Successive amino acid swaps in a minibinder against a DUF881 domain-containing protein

The target was a DUF881 domain-containing protein from Actinomycetota.

Target sequence: MYAGLADVTGPGVVVEMRDSLLRRSPTGDPNDLVIHQQDIQAVVNALWAGGAEAMSINGERLTSDSAVRCVGNTLLLHGSVYAPPYRISAIGDPGALSAVLASDPLVERFRVFVEDVHLGFTIRRAGSLTVPAFQGVVTATSARATT

Minibinder used as the first parent sequence: SELEKLIKKIEKEIDKEPNIFENYKKLIDKQISKISKYAGIDKKIVSDLFEAQFGDIVKEAAKESKSPEEFRKILKQVMRHFAQYINEIKEENN

Every structure described here was modelled, and whether a swap strengthened, weakened or preserved binding was judged by computation, not by measurement.

The first mutant combined I57->Y/K73->Y/Y85->N. In the parent sequence, I57 on the binder's third helix lay against V71 and T74 of the target. On the fourth helix, K73 only approached target G79, while Y85 touched D19 and hydrogen-bonded to the backbone of S20. The combination was predicted to be severely harmful, and the parent sequence was kept. No reliable placement of the mutant on the target was obtained, so its new contacts are unknown. The loss of the Y85 hydroxyl, which could hydrogen-bond, may have contributed.

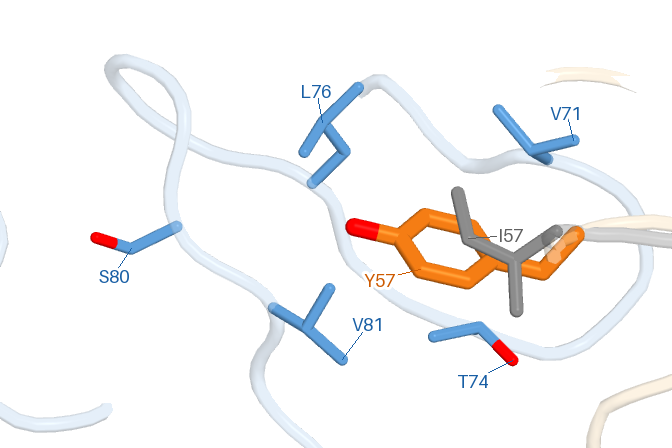
Close-up of I57->Y, with the old side chain in gray, the new one in orange and target residues including V71, T74 and V81 in blue, the mutant being laid onto the earlier design's pose. Each close-up shows one of several predicted models, with close polar atoms joined by dashes; the discussion ignores those that don't recur across predictions.

The next mutant carried Q53->G/I57->A/I89->V. Q53, on the third helix, touched target V34 and P84, and its side chain hydrogen-bonded to the backbone of N73 while its own backbone bonded to T74. I57 was again the residue against V71 and T74, and I89 on the fourth helix lay on L21. Predicted affinity was higher, and the triple mutant became the parent sequence. Yet G53 kept only marginal contact with the target, A57 reached T74 alone, and V89 stayed on L21. A new backbone hydrogen bond from F54 to N73 was gained, but the contacts as a whole do not explain the improvement.

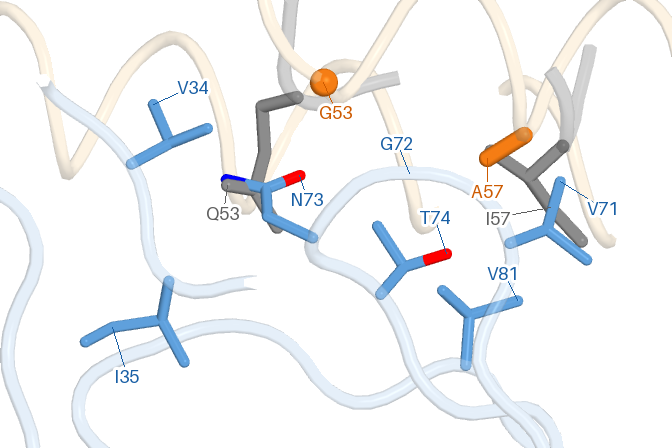
Close-up of Q53->G and I57->A, with target residues V34, V71, N73 and T74 among those drawn.

D48->N/V89->L followed. D48 on the third helix touched target P30, and V89 rested on L21. This pair was predicted to be strongly harmful and was dropped. The mutant could not be placed with confidence, which leaves the cause open; the bulkier leucine may have fitted less well beside L21, but the loss of charge at position 48 cannot be separated from it.

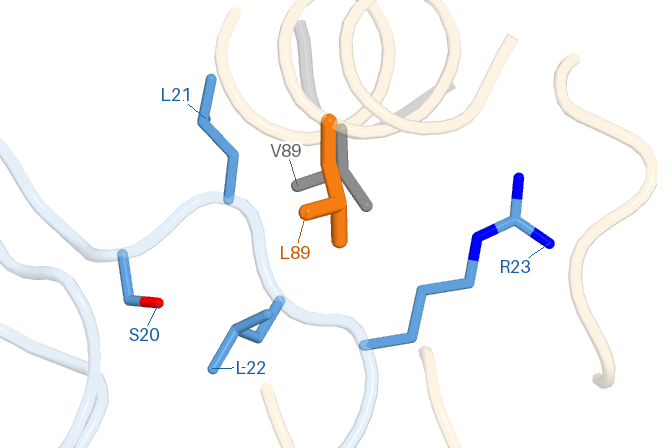
Close-up of V89->L laid onto the earlier design's pose, with target residues S20, L21, L22 and R23.

I41->H/I45->M/E92->Y altered the edge of the interface near the target's arginines. Loop residue I41 touched R23, I45 on the third helix touched R23 and R24, and E92 on the fourth helix touched L21. Predicted affinity was lower, so the parent sequence stood. H41 still met R23 and Y92 still met L21, but M45 kept only R23. Elsewhere, D56 lost V71, and a backbone hydrogen bond to N73 passed from F54 to G53. The weaker hold on R24 is one possible reason, though these changes were small.

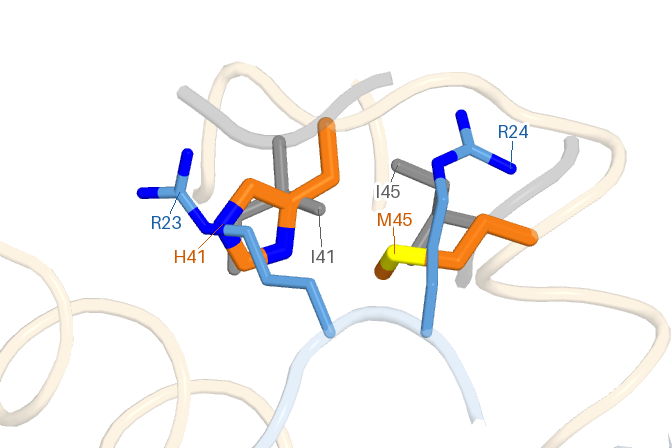
Close-up of I41->H and I45->M, with target residues R23 and R24.

I41->V/E60->D/Q77->R/E92->S came next. I41 and E92 had the contacts just described; E60 on the third helix touched target V71, and the side chain of Q77 on the fourth helix hydrogen-bonded to the backbone of V81. The mutant was predicted to be far weaker and was not carried forward. It gave no trustworthy placement, and the contacts cannot say which of the four swaps did the damage. Replacing neutral Q77 with a larger, charged arginine is one candidate.

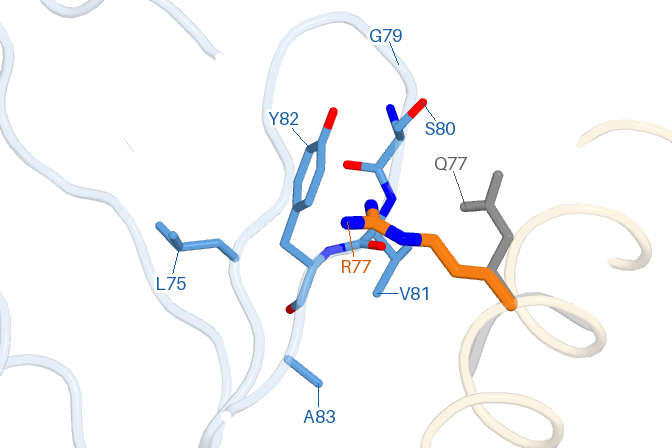
Close-up of Q77->R laid onto the earlier design's pose, with target residues including G79, V81 and A83.

In D42->E/G53->R, the loop residue D42 had no steady contact with the target, and G53 had only its marginal one around V71, G72 and N73. The double mutant was predicted to be helpful and became the parent sequence. E42 formed a salt bridge with target R24. R53 formed another with D19, touched V34 and P84, and hydrogen-bonded to Y86 and to the backbones of I35 and N73, while its own backbone bonded to T74. Two new pairs of opposite charges plausibly favored the complex, but their shares cannot be divided.

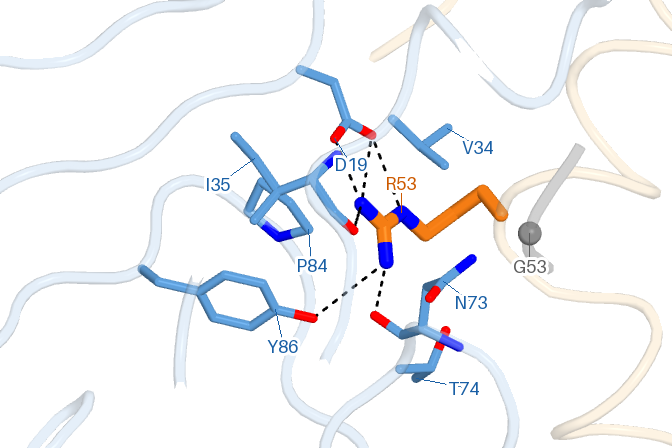
Close-up of G53->R, with target residues D19, V34, N73, P84 and Y86 among those drawn.

I41->S/F54->Y/H81->Q/E88->Q was then tested. I41 touched target R23, F54 on the third helix touched T74 and A83, H81 on the fourth helix touched A83, and E88 came only close to R18 and L21. The prediction was for lower affinity, and the parent sequence was retained. Y54 kept both of its contacts and added V81, and the side chain of Q81 hydrogen-bonded to the backbone of V81. S41, however, lost R23, and Q88 no longer neared R18. The small, polar serine and the loss of negative charge by R18 may have outweighed the gains.

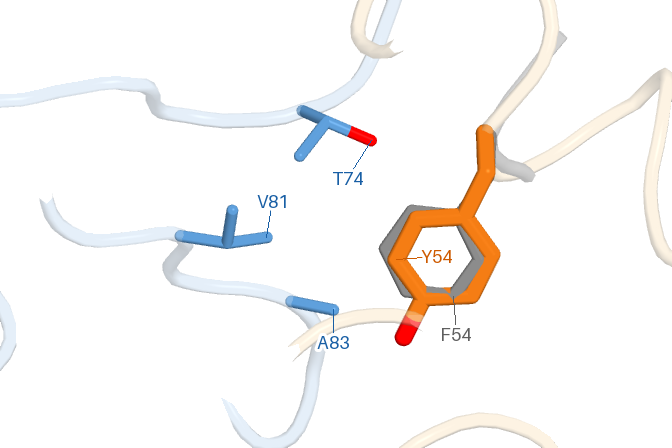
Close-up of F54->Y, with target residues T74, V81 and A83.

F54->L/E88->Q revisited two of those positions, where F54 touched T74 and A83 and E88 lay near R18 and L21. Predicted affinity fell sharply, and the swaps were discarded. L54 held T74 but lost A83, and Q88 approached only L21. Because E88->Q had also been present in the previous, less severely weakened mutant, the loss of the aromatic ring at position 54 is the likelier cause here, although the other swaps differed too.

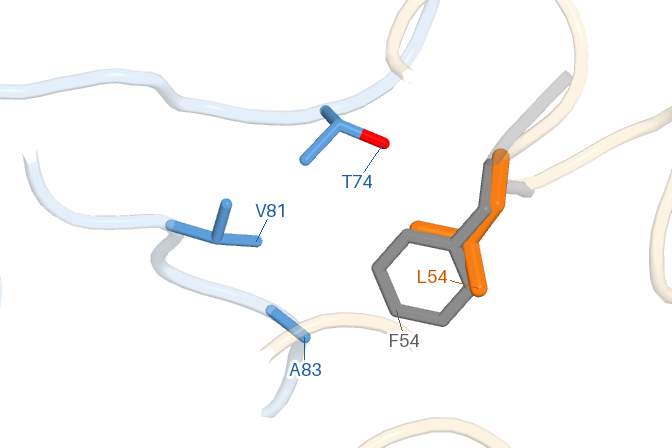
Close-up of F54->L, with target residues T74, V81 and A83.

R53->Y/D56->T/H81->Y replaced the arginine that bridged to D19, together with D56, a third-helix residue on target G72, and H81, which touched A83. This mutant was predicted to be highly detrimental, leaving the parent sequence unchanged. It had no dependable pose. Tyrosine cannot replace the positive charge that R53 offered D19, but the other two swaps may also have mattered.

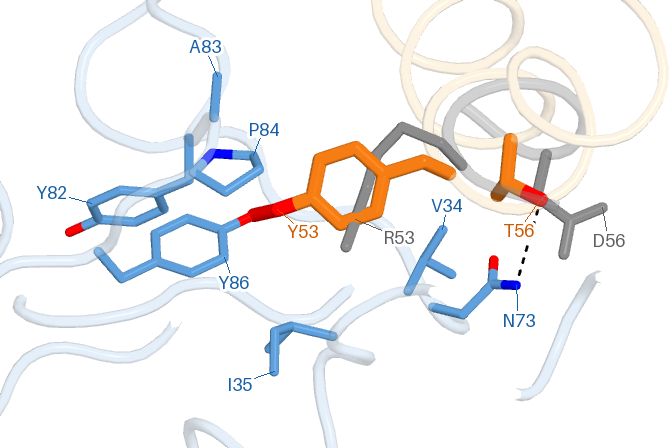
Close-up of R53->Y and D56->T, with target residues V34, N73, P84 and Y86 among those drawn.

With R53->I/I74->T, the same arginine was exchanged along with I74, a fourth-helix residue that only neared target V81. The outcome was again a much lower predicted affinity, and neither swap was kept. I53 retained V34 and its backbone hydrogen bond to T74 but lost the rest, including D19. T74 of the binder stayed marginal, now near G79 and V81. An uncharged, nonpolar side chain could not have formed the salt bridge, which probably explains much of the loss.

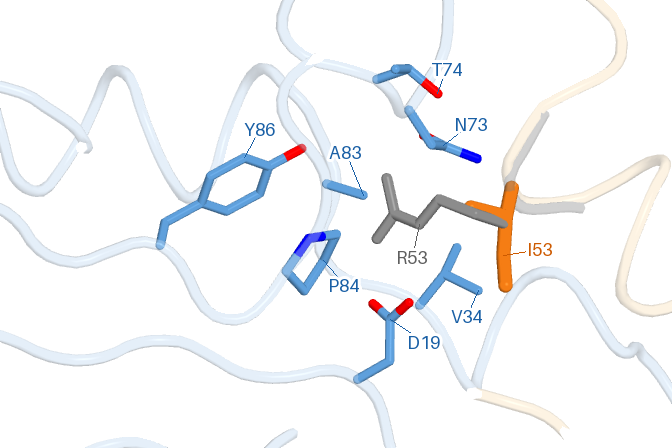
Close-up of R53->I, with target residues D19, V34, N73, T74 and Y86 among those drawn.

I20->V/L49->K/A57->L/Q84->K spanned three helices. I20 and Q84 had no steady contact with the target, L49 touched L33, and A57 touched T74. This mutant was predicted to be helpful and became the parent sequence. K49 now touched R23, and its side chain hydrogen-bonded to the backbone of L22; L57 covered V71, T74 and V81. V20 and K84 remained without target contacts. The larger nonpolar surface of L57 is a reasonable source of the gain, but none of the four swaps was tested alone.

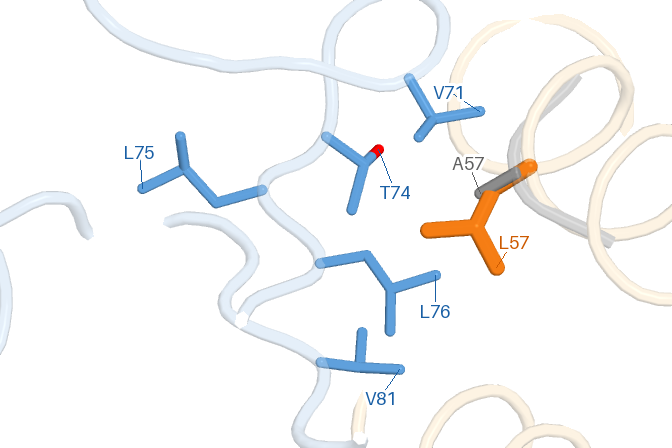
Close-up of A57->L, with target residues V71, T74, L75, L76 and V81.

A52->F/R53->N placed a large ring where A52, on the third helix, touched target N31, and shortened the neighboring R53, which by then hydrogen-bonded to T74 as well as Y86. The pair was predicted to be strongly harmful and was rejected. F52 did gain P30 and V34, but N53 kept only a hydrogen bond to D19 and contact with V34. D48 also lost P30, and H81 its bond to the backbone of V81. Neutral asparagine could not preserve the salt bridge, and the extra contacts of F52 evidently did not compensate in the prediction.

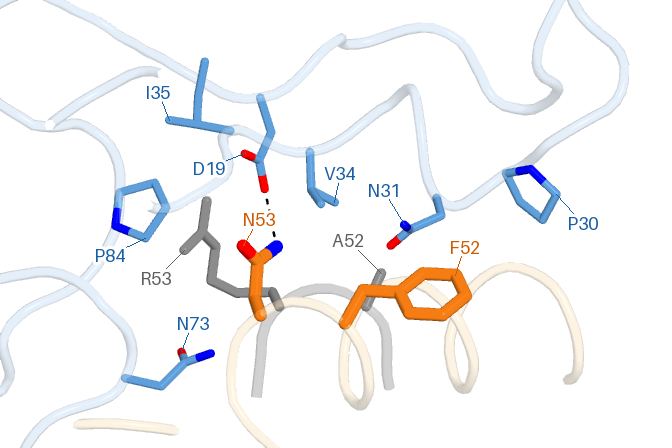
Close-up of A52->F and R53->N, with target residues D19, P30, N31 and V34 among those drawn.

R53->F/L57->I changed the bridging arginine and the leucine resting on V71, T74 and V81. Much weaker binding was predicted, so the parent sequence remained in place. F53 touched D19 and V34 and kept its backbone hydrogen bond to T74, while I57 lost V81. Phenylalanine could touch D19 but not neutralize its charge, which may account for much of the penalty.

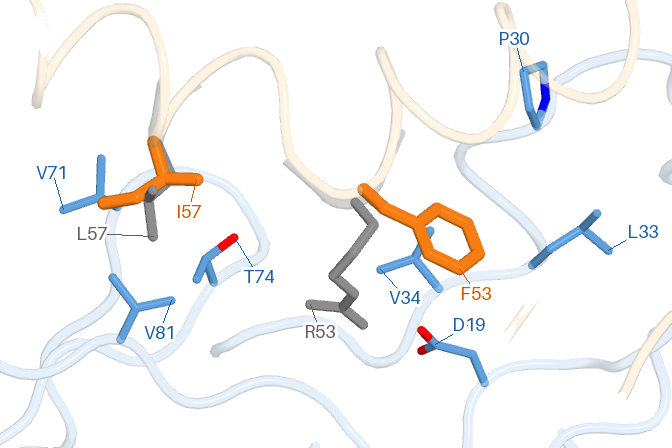
Close-up of R53->F and L57->I, with target residues D19, V34, V71, T74 and V81 among those drawn.

In I45->V/K49->R/F54->I, the old residues were I45 on R23 and R24, K49 on R23 and the backbone of L22, and F54 on T74 and A83. This mutant was predicted to be markedly harmful and went no further. R49 hydrogen-bonded to the backbones of L22 and R23 and touched L33, so that position stayed engaged. V45, however, only skimmed the two arginines, and I54 lost A83. The smaller side chain at 45 and the missing ring at 54 are both plausible causes.

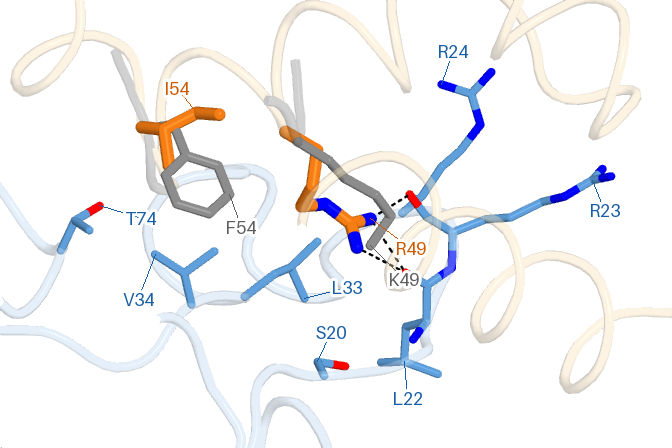
Close-up of K49->R and F54->I, with target residues L22, R23, L33 and T74 among those drawn.

E42->Y/D48->E/L57->K removed the glutamate paired with R24, lengthened the acidic residue on P30, and put a charge where L57 met V71, T74 and V81. Predicted affinity was lower, and the parent sequence was preserved. Y42 had no steady contact, E48 stayed on P30, and K57 kept only T74. A charged lysine suits the nonpolar V71 and V81 poorly, although the lost salt bridge at position 42 may have been equally costly.

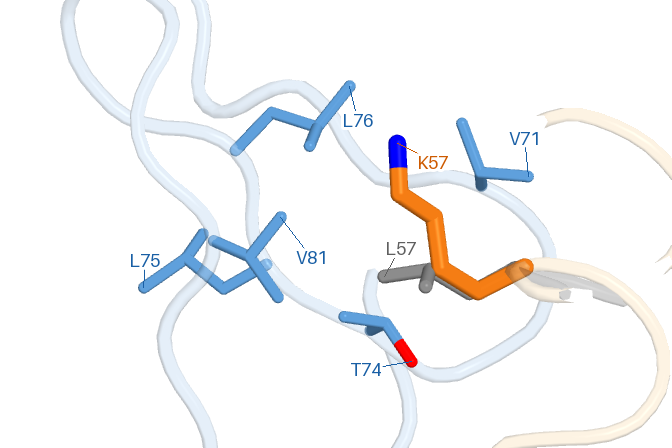
Close-up of L57->K, with target residues V71, T74, L75, L76 and V81.

R53->S/L57->A/K73->L cut back two contact residues and changed K73, which only approached G79. The mutant was predicted to bind far less tightly and was set aside. S53 kept a lone hydrogen bond to D19, while A57 and L73 had no steady contact. Nearby, F54 lost T74, D56 lost G72 and E60 lost V71. Serine and alanine were probably too small to fill the space left by arginine and leucine.

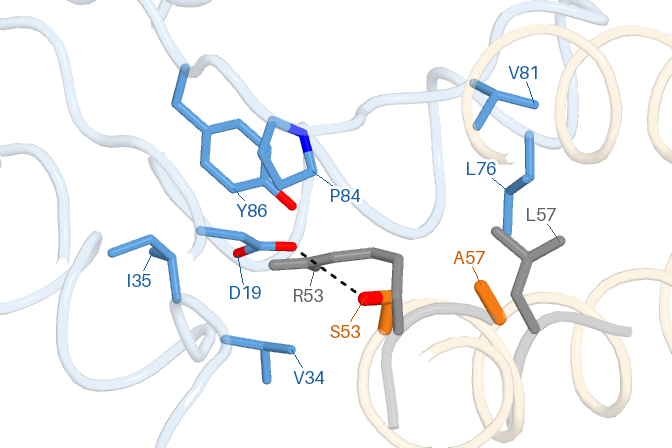
Close-up of R53->S and L57->A, with target residues D19, V34, V81 and Y86 among those drawn.

E88->T/V89->P/E92->L altered the end of the fourth helix, where E88 now formed a salt bridge with R18, and V89 and E92 both touched L21. The combination was predicted to be harmful, and the parent sequence was left as it was. T88 touched L21 instead of R18, P89 scarcely met L21, and L92 had no steady contact. K49 also lost R23, and H81 its hydrogen bond to V81. Loss of the negative charge facing R18 is a likely contributor.

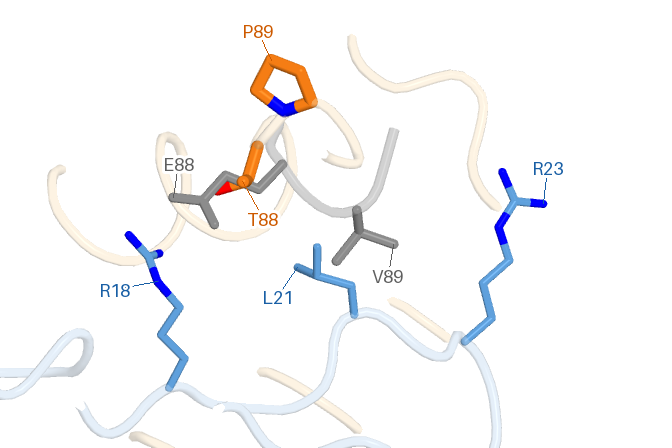
Close-up of E88->T and V89->P, with target residues R18, L21 and R23.

The best design overall was therefore the mutant that had introduced V20, K49, L57 and K84, and which also carried E42, R53 and V89 from earlier rounds. Its predicted affinity was far higher than that of the first parent sequence.

Best design: SELEKLIKKIEKEIDKEPNVFENYKKLIDKQISKISKYAGIEKKIVSDKFEARFGDLVKEAAKESKSPEEFRKILKQVMRHFAKYINEVKEENN

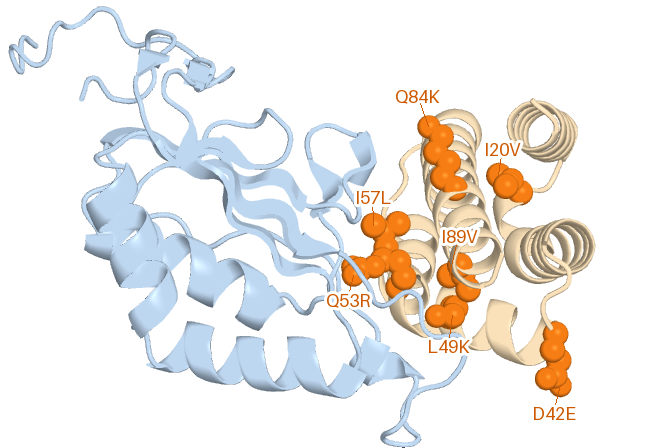
The whole complex, with the target in pale blue, the binder in pale orange and the side chains that differ from the starting design as orange spheres.

Taken together, the predictions favored a binder whose third and fourth helices matched a target surface of mixed character. Position 53 stood out: arginine suited D19 and its surroundings, and all five replacements of it (Y, I, N, F and S) came in mutants predicted to be far weaker, though always with other swaps. Position 54 favored phenylalanine against T74 and A83; tyrosine kept those contacts in a weakened mutant, whereas leucine and isoleucine appeared in much weaker ones. At position 57, a medium-sized nonpolar residue, leucine above all, appeared to suit V71, T74 and V81, while tyrosine and lysine fared badly in their combinations. Alanine there was tolerated in one background but not in another.

Around the target's arginines, the predictions favored glutamate at 42 and 88, facing R24 and R18, and isoleucine at 41 and 45. Lysine at 49 and valine at 89 belonged to improved mutants, but their own effects were never isolated. The swaps to avoid, as far as these combined tests allow, were those that removed the charge at 53 or 88, the ring at 54 or the nonpolar bulk at 57. Added contacts alone were a poor guide, as A52->F showed when paired with the loss of R53.